The target is the outer membrane lipoprotein carrier protein LolA from Entomospira.

Target sequence: MHKIYLILLTLFLAGSLGAQESADAFFQRVSDRYAKIEDYDAAVRIQRGERIEFGRLRYKSPNLLRLDYTAPSGQILVVSENKVELYLPRSGVVMEQVLPAQSDAEVMGLSGNGLRLLRENYFISFSNNGQPEPLESGSAERVVKLSLKWRVNAEGFRSLEISVNPETLLIRRITGITSLFENIRYDFTNITINRGMNSSIFVFTPEEGQSVVRYPNFLNLQDN

Starting nanobody, numbered sequentially rather than by an antibody scheme: QVQLQESGGGLVQAGGSLRLSCAASGTNLGVLETGWYRQAPGKEREFVATIFLDVDTSYADSVKGRFTISRDNAKNTVYLQMNSLKPEDTAVYYCAVGPPPFIIFMGGYAYWGQGTQVTVSS

This is the structural model for those sequences.
Amino acid sequence: MHKIYLILLTLFLAGSLGAQESADAFFQRVSDRYAKIEDYDAAVRIQRGERIEFGRLRYKSPNLLRLDYTAPSGQILVVSENKVELYLPRSGVVMEQVLPAQSDAEVMGLSGNGLRLLRENYFISFSNNGQPEPLESGSAERVVKLSLKWRVNAEGFRSLEISVNPETLLIRRITGITSLFENIRYDFTNITINRGMNSSIFVFTPEEGQSVVRYPNFLNLQDN
Amino acid sequence: QVQLQESGGGLVQAGGSLRLSCAASGTNLGVLETGWYRQAPGKEREFVATIFLDVDTSYADSVKGRFTISRDNAKNTVYLQMNSLKPEDTAVYYCAVGPPPFIIFMGGYAYWGQGTQVTVSS
Repeated sequence: MHKIYLILLTLFLAGSLGAQESADAFFQRVSDRYAKIEDYDAAVRIQRGERIEFGRLRYKSPNLLRLDYTAPSGQILVVSENKVELYLPRSGVVMEQVLPAQSDAEVMGLSGNGLRLLRENYFISFSNNGQPEPLESGSAERVVKLSLKWRVNAEGFRSLEISVNPETLLIRRITGITSLFENIRYDFTNITINRGMNSSIFVFTPEEGQSVVRYPNFLNLQDN
Repeated sequence: QVQLQESGGGLVQAGGSLRLSCAASGTNLGVLETGWYRQAPGKEREFVATIFLDVDTSYADSVKGRFTISRDNAKNTVYLQMNSLKPEDTAVYYCAVGPPPFIIFMGGYAYWGQGTQVTVSS
């Protein structure tokens, strides 16, 4: 009698606990969500210490990305096929990098393959118990927070925290400590997806009559 | 290939001054975020100062008012003027250049110099 009740209670609790999701499984669902995004448009806020930048991020699957900065005004980042271009209008300069591997190109933005590569390089846990919580004190937005710790000593983000809207599986915030030991925060808002975005926007074209100086290999992704 | 070479370190009395230089090749420091960092024995490497696009400078609280970061675009060189030096400023000083923030999802694109020793005696 007593052993039978313990078995039934254990099975009932195990059934309830079996509904809980590991941090790794939750991150996989986020990655799978992003793998199904054909295009993505968002406002982005980037904070590094006291420096704050704003822009409009547009993405088209599998690896096209454009960031039009509103602060600093006129700065543009374009990822197209196998190349990154960063236009710095104040200097009249374009910084260029050929991307030697598709996996390197796919981590330039928030892509399904880029997120899976993060899973391979980081230990993933919930920052809390995996329950939805406010984005920050006083916020009405609820997120699930994931803590990512680097698996080995490598030259990347030393640590990351990713805040995910659990209803949409879209990333709302990324915070981290860079390889330069700086705190950085990305905020993504006003997100729209699958609007039929034209791939022609993922081309940097200098203004007519404006000369620019191009500096290649600024990321040194190919050991020369 | 990006190469950074620090110079200007040495032994100095407390209250003295030093000027560190970071000369670059293989990249244009005038268009990237460039900074100074330091590591004292037994401590983690820490931020000292950065300069971005000639107008955006930032300093650690411990060095504000004493240290000045600057850049000479013609020489592709970033400087750290260190005044009113204290014994707690003793460290190896590194210059570094990093990519735009969104690109850093690719990890490990920061380039570091080999460092220059600064020793401040009391």

All structures and outcomes here are computed predictions, and none has been tested in the lab.

## Tryptophan at 111

What happens with Y111->W in the binder's CDR3? The mutation is predicted to strengthen binding. The tyrosine rests against target N220, while the tryptophan also covers F218 and L219, and binder L32 and P100 gain contact with target F218. The larger ring probably buries more of this partly hydrophobic loop. This mutant becomes the template, the design that later mutations build on.

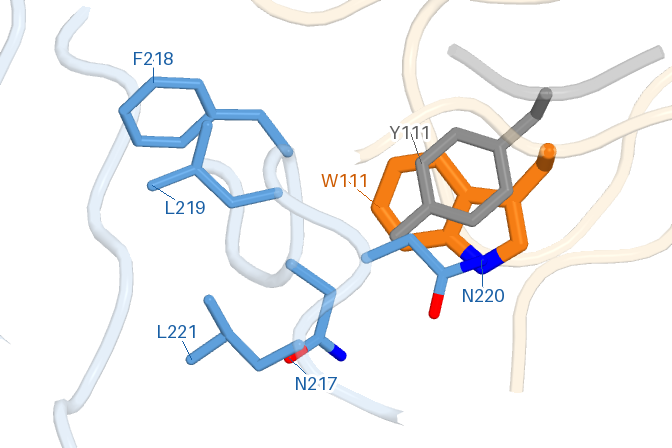
Y111->W beside target F218, L219 and N220, with the old side chain in gray, the new one in orange and target residues in blue. Here and below, any dashes link polar atoms that lie close in one sampled model; the discussion ignores those that don't recur across predictions.

## Changes in CDR1 and CDR3

How do L32->P, E33->M, F105->L and G108->A fare together? They are predicted to weaken binding, so the template stays. Methionine cannot keep binder E33's salt bridges to target R48 and R51, and proline loses L32's contact with target F218. Binder F105 lies among target G109, L110, L118 and I174, whereas leucine only grazes V107 and M108. Binder A108 finds no steady partner, and the pose shifts. Any of these changes could contribute.

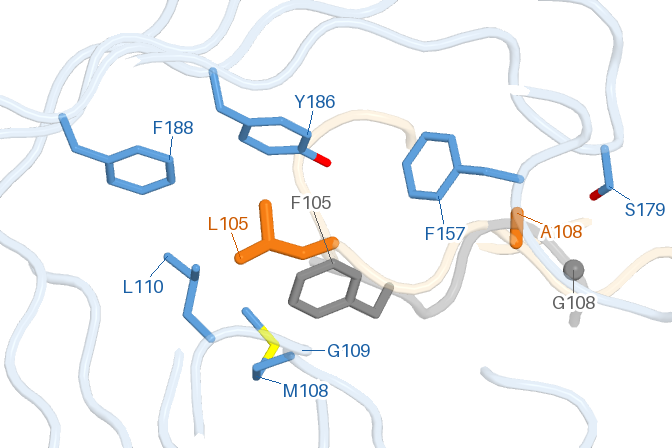
F105->L and G108->A, with target M108, G109, L110 and S179.

## Arginine at 32

What about L32->R alone, in CDR1? Predicted binding weakens, and the leucine stays. The arginine still lies against target F218 and adds hydrogen bonds to its backbone and to N220. However, binder E33 loses its salt bridge to target R51, and binder W111 loses target L219. The new bonds apparently fail to pay for disturbing those contacts.

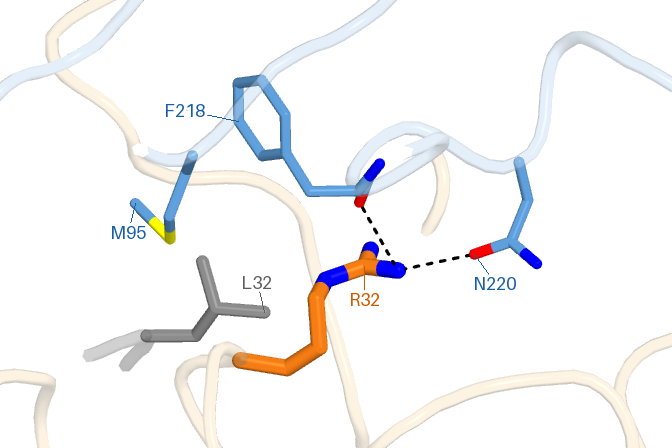
L32->R near target M95, F218 and N220.

## Phenylalanine at 56

What does D56->F do in CDR2? Predicted binding is about the same, and the template is kept. The aspartate's backbone hydrogen bond to target R51 goes, and the ring merely brushes target Q75 and S91. In a shifted pose, binder F52 and V55 meet target L88 and R90, while binder P101 leaves target R48 and Y186. Gains and losses may simply cancel.

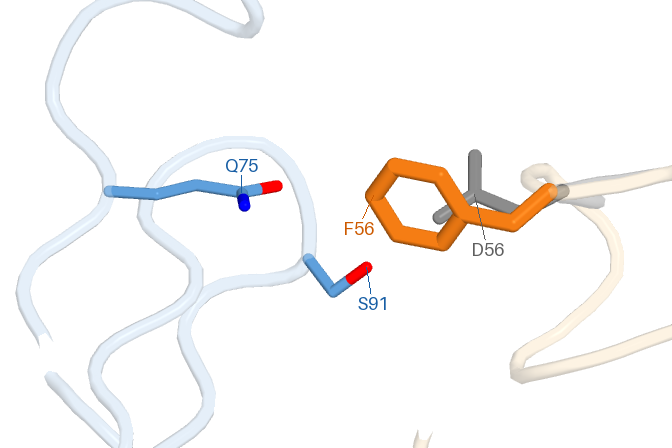
D56->F near target Q75 and S91, with the old binder laid onto the new pose.

## Polar residues in CDR2 and CDR3

How does the binder respond to D56->Q, P100->N, P101->D and Y109->H? The set makes little difference to predicted binding and is not carried forward. Binder Q56, N100 and D101 touch the target only lightly, giving up contacts with target R51, L86, F218 and Y186. Yet binder I103 takes over the backbone hydrogen bond to target Y186. Binder H109 keeps the tyrosine's backbone bond to target N220 and trades L221 for E155. These replacements may offset the losses.

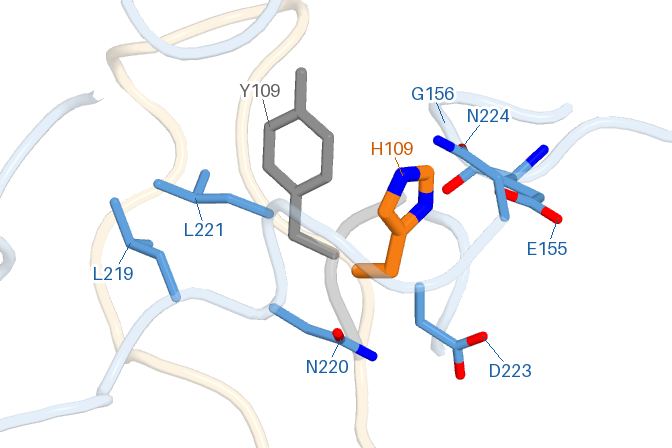
Y109->H among target E155, N220 and L221.

## Positions 26, 104 and 110

What comes of G26->L in CDR1 with I104->L and A110->Q in CDR3? They are predicted to weaken binding greatly and are dropped. In the template, binder G26 skims target N217, I104 leans on target Y186, and A110 touches target L180 and makes a backbone hydrogen bond to N220. The mutant has no reliably predicted placement, so contacts cannot tell us which mutation is responsible.

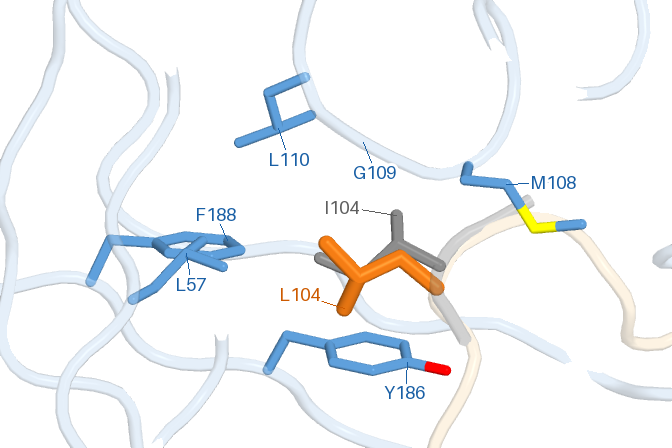
I104->L, with target L110, Y186 and F188.

## Position 58 and the middle of CDR3

What is the effect of S58->T, I103->V, I104->K and F105->S? Predicted binding falls sharply, and the template stands. Binder S58 hardly meets the target, but I103 contacts target L77, F218 and L219, I104 contacts target Y186, and F105 sits by target L110, L118 and I174. The mutant cannot be placed with confidence. Shrinking hydrophobic side chains and putting a charge among them is a plausible cause.

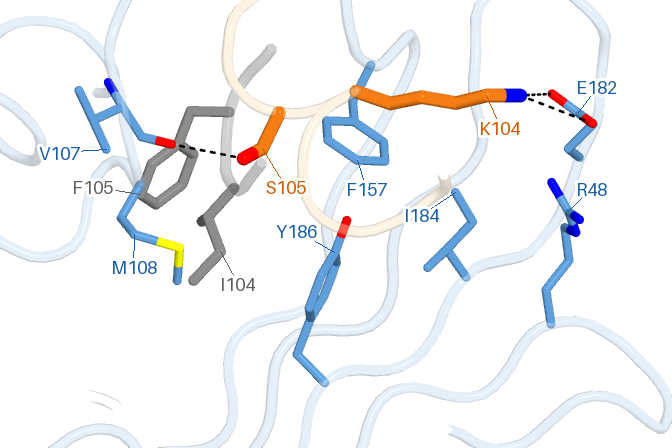
F105->S and I104->K, with target M108, F157 and Y186.

## Along CDR3

What if F102->L, I104->L, G108->N and A110->M come together? This combination is predicted to strengthen binding and becomes the template. The pose shifts, taking binder residue 102 from target I46 and L67 to F218. Binder L104 moves from target Y186 to L110 and F188 and forms a backbone hydrogen bond with G109. Binder N108 gains a backbone bond to target N224, and M110 keeps the one to N220. Framework E44 and F47 also reach target F181 and E182.

No single mutation can take the credit. I104->L was also in a mutant that fared badly, so its companions evidently matter.

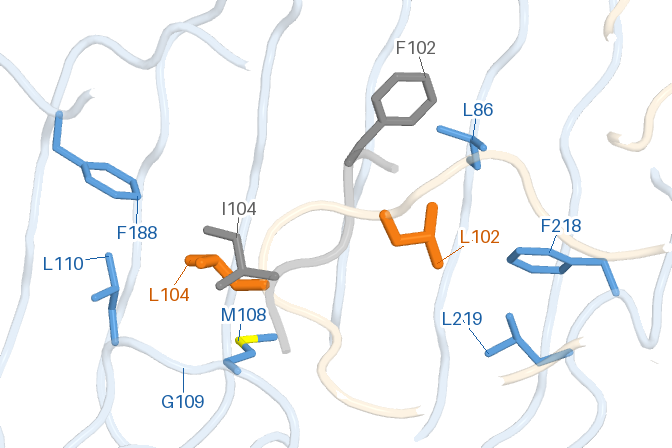
F102->L and I104->L among target G109, L110, F188 and F218.

## Positions 31, 32, 106 and 111

Where do V31->T, L32->Y, M106->L and W111->Y lead? Binding is predicted to weaken greatly, and none is kept. In the template, binder V31 and L32 rest on target M95, with V31 also reaching V93 and Y215. Binder M106 lies against target L118 and F157, and W111 covers target F218 to N220. No dependable pose emerges for the mutant. Reverting the tryptophan probably costs something, but the contacts cannot explain the size of the drop.

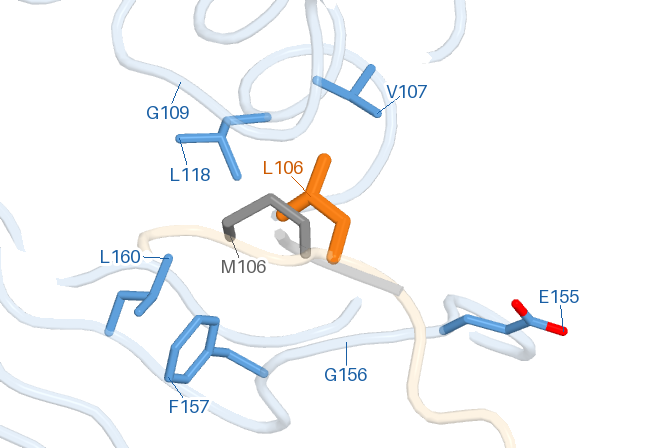
M106->L near target V107, L118 and F157.

## A mutation in each CDR

How do E33->D, L53->Q and P101->I work out? Together they are predicted to strengthen binding, making this mutant the template. Binder I101 settles against target L77 and L86, a hydrophobic strand surface that should suit it, whereas the proline touched R48. Binder Q53 reaches target L88, where the leucine only skimmed R90 and S91. The shorter D33 keeps the salt bridge to target R48, and in the shifted pose binder D54 pairs with target R51. The gain belongs to the set as a whole.

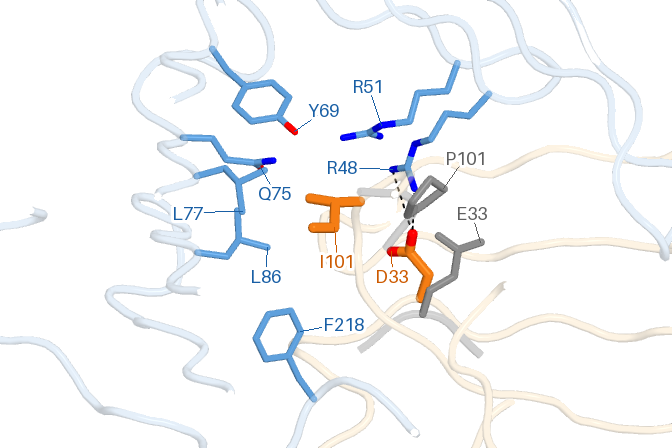
P101->I and E33->D, with target R48, R51, L77 and L86.

## Positions 33, 57, 100 and 109

What follows from D33->S, T57->S, P100->L and Y109->A? The result is much weaker predicted binding, so the template is unchanged. Binder S33 loses the salt bridge to target R48, and S57 gives up a faint contact with target E50. Binder L100 trades target L86 and L88 for R48, while binder L102 loses target R48, I184 and Y186. Binder A109 keeps its backbone bond to target N220 but no longer reaches L221 or N224. The damage is probably shared among these sites.

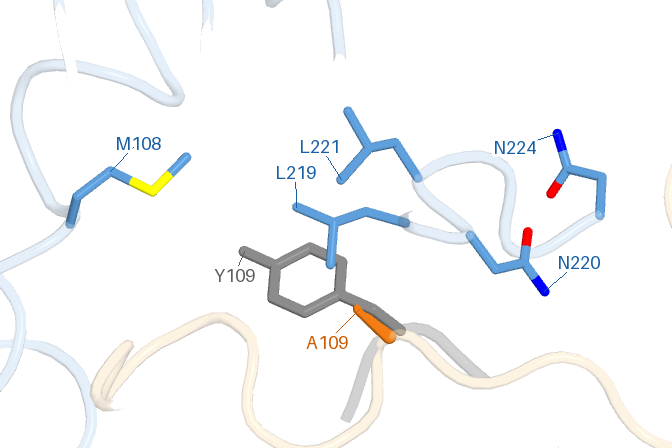
Y109->A beside target L219, N220, L221 and N224.

## Rearranging charges

What do D33->K, D56->N, G107->N and Y109->D do? They are predicted to weaken binding by a wide margin and are set aside. Binder K33 puts a positive charge beside target R48, and D109 puts a negative one beside target E155. Binder N56 loses the salt bridge that aspartate makes with target R51 in this template, and N107 makes only glancing contacts. The pose shifts, and the framework loses contacts with target R158 and L180. Repulsion between like charges is a likely contributor.

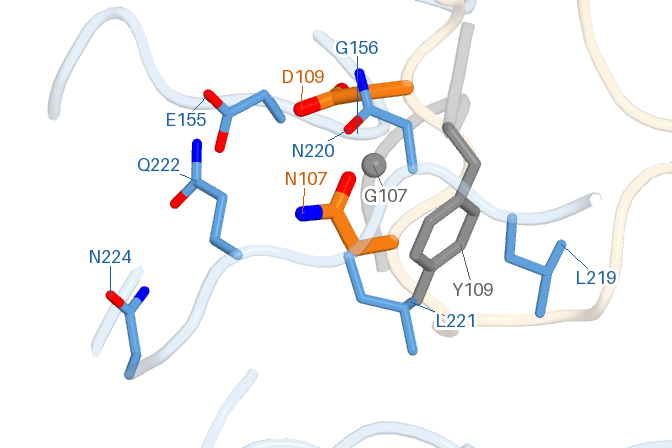
Y109->D and G107->N near target E155, N220 and L221.

## Positions 28, 52, 101 and 105

How about N28->H, F52->P, I101->L and F105->Y? Predicted binding drops steeply, and the template remains. Binder H28 loses the asparagine's hydrogen bond to target Y215, and P52 keeps target R51 but not R48. In a shifted pose, binder L101 leaves target L77 and L86 for R48 and I184. Binder Y105 largely loses the phenylalanine's site among target V107, G109, L110, G114 and L118. A hydroxyl may suit that nonpolar site poorly, though this mutant does not isolate it.

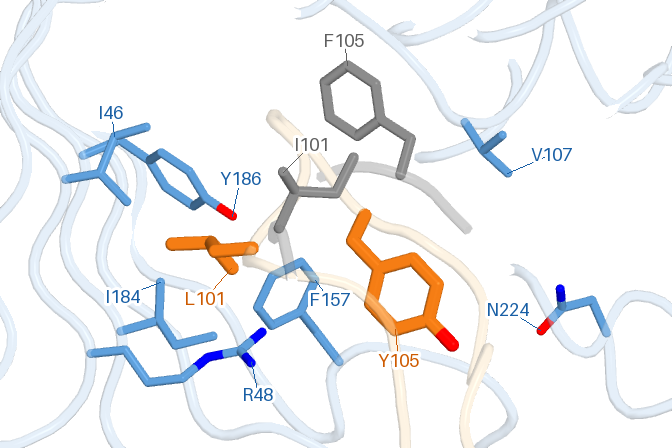
F105->Y and I101->L, with target R48, V107, F157 and I184.

## The aromatic pattern of CDR3

What happens with L102->F, F105->S, Y109->N and W111->Y? They are predicted to weaken binding and are not adopted. Binder F102 still touches target I184 and Y186 but loses the backbone hydrogen bond to Y186. Binder S105 only brushes target E106 and M108, and N109 retains just the backbone bond to target N220. Binder Y111 still covers target F218 to N220 and adds hydrogen bonds to the loop's backbone. These apparently cannot make up for the lost hydrophobic contact.

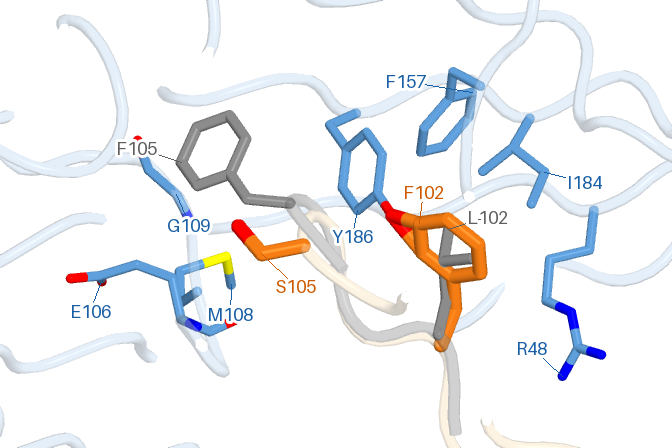
F105->S and L102->F, with target M108, G109, I184 and Y186.

## What LolA asks of a binder

The best design carries E33->D, L53->Q, P101->I, F102->L, I104->L, G108->N, A110->M and Y111->W. It has a confidently modelled interface and is predicted to bind far more strongly than the starting nanobody.

Its sequence is: QVQLQESGGGLVQAGGSLRLSCAASGTNLGVLDTGWYRQAPGKEREFVATIFQDVDTSYADSVKGRFTISRDNAKNTVYLQMNSLKPEDTAVYYCAVGPPILILFMGNYMWWGQGTQVTVSS

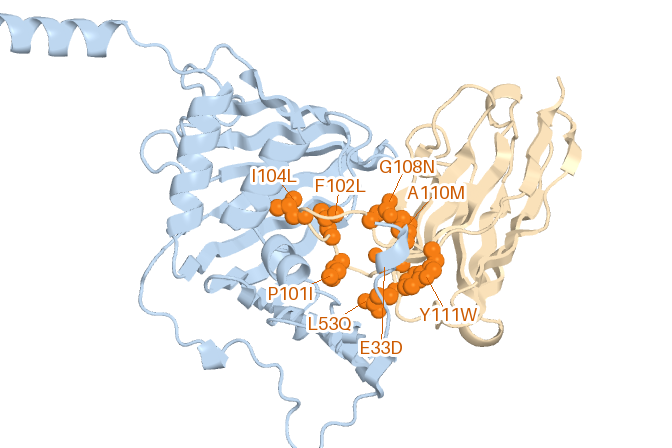
The whole final complex, with the target in pale blue, the binder in pale orange and side chains that differ from the start as orange spheres.

The predictions favor a hydrophobic CDR3. Binder P100 and I101 cover the target's strand leucines around L86, L102 and L104 meet target Y186, and I103 and M106 meet target M108. Phenylalanine is favored at binder 105, by target L110 and L118. Every mutant replacing it fares worse, although always with other mutations present. Against the target's F218 to L221 loop, the predictions favor a ring at binder 109 and tryptophan at 111, the only gain traced to a single mutation.

Around this core, they favor an acid at binder 33 facing target R48. Binder D54 and D56 pair with target R51, though position 56 tolerated other residues in an earlier template. Binder N28 and V31 hold target Y215, and the framework rests on target L180 to E182.

The predictions disfavor like charges beside target R48 or E155, small or polar replacements for binder F105, and arginine at binder 32, where extra hydrogen bonds come at the expense of other contacts.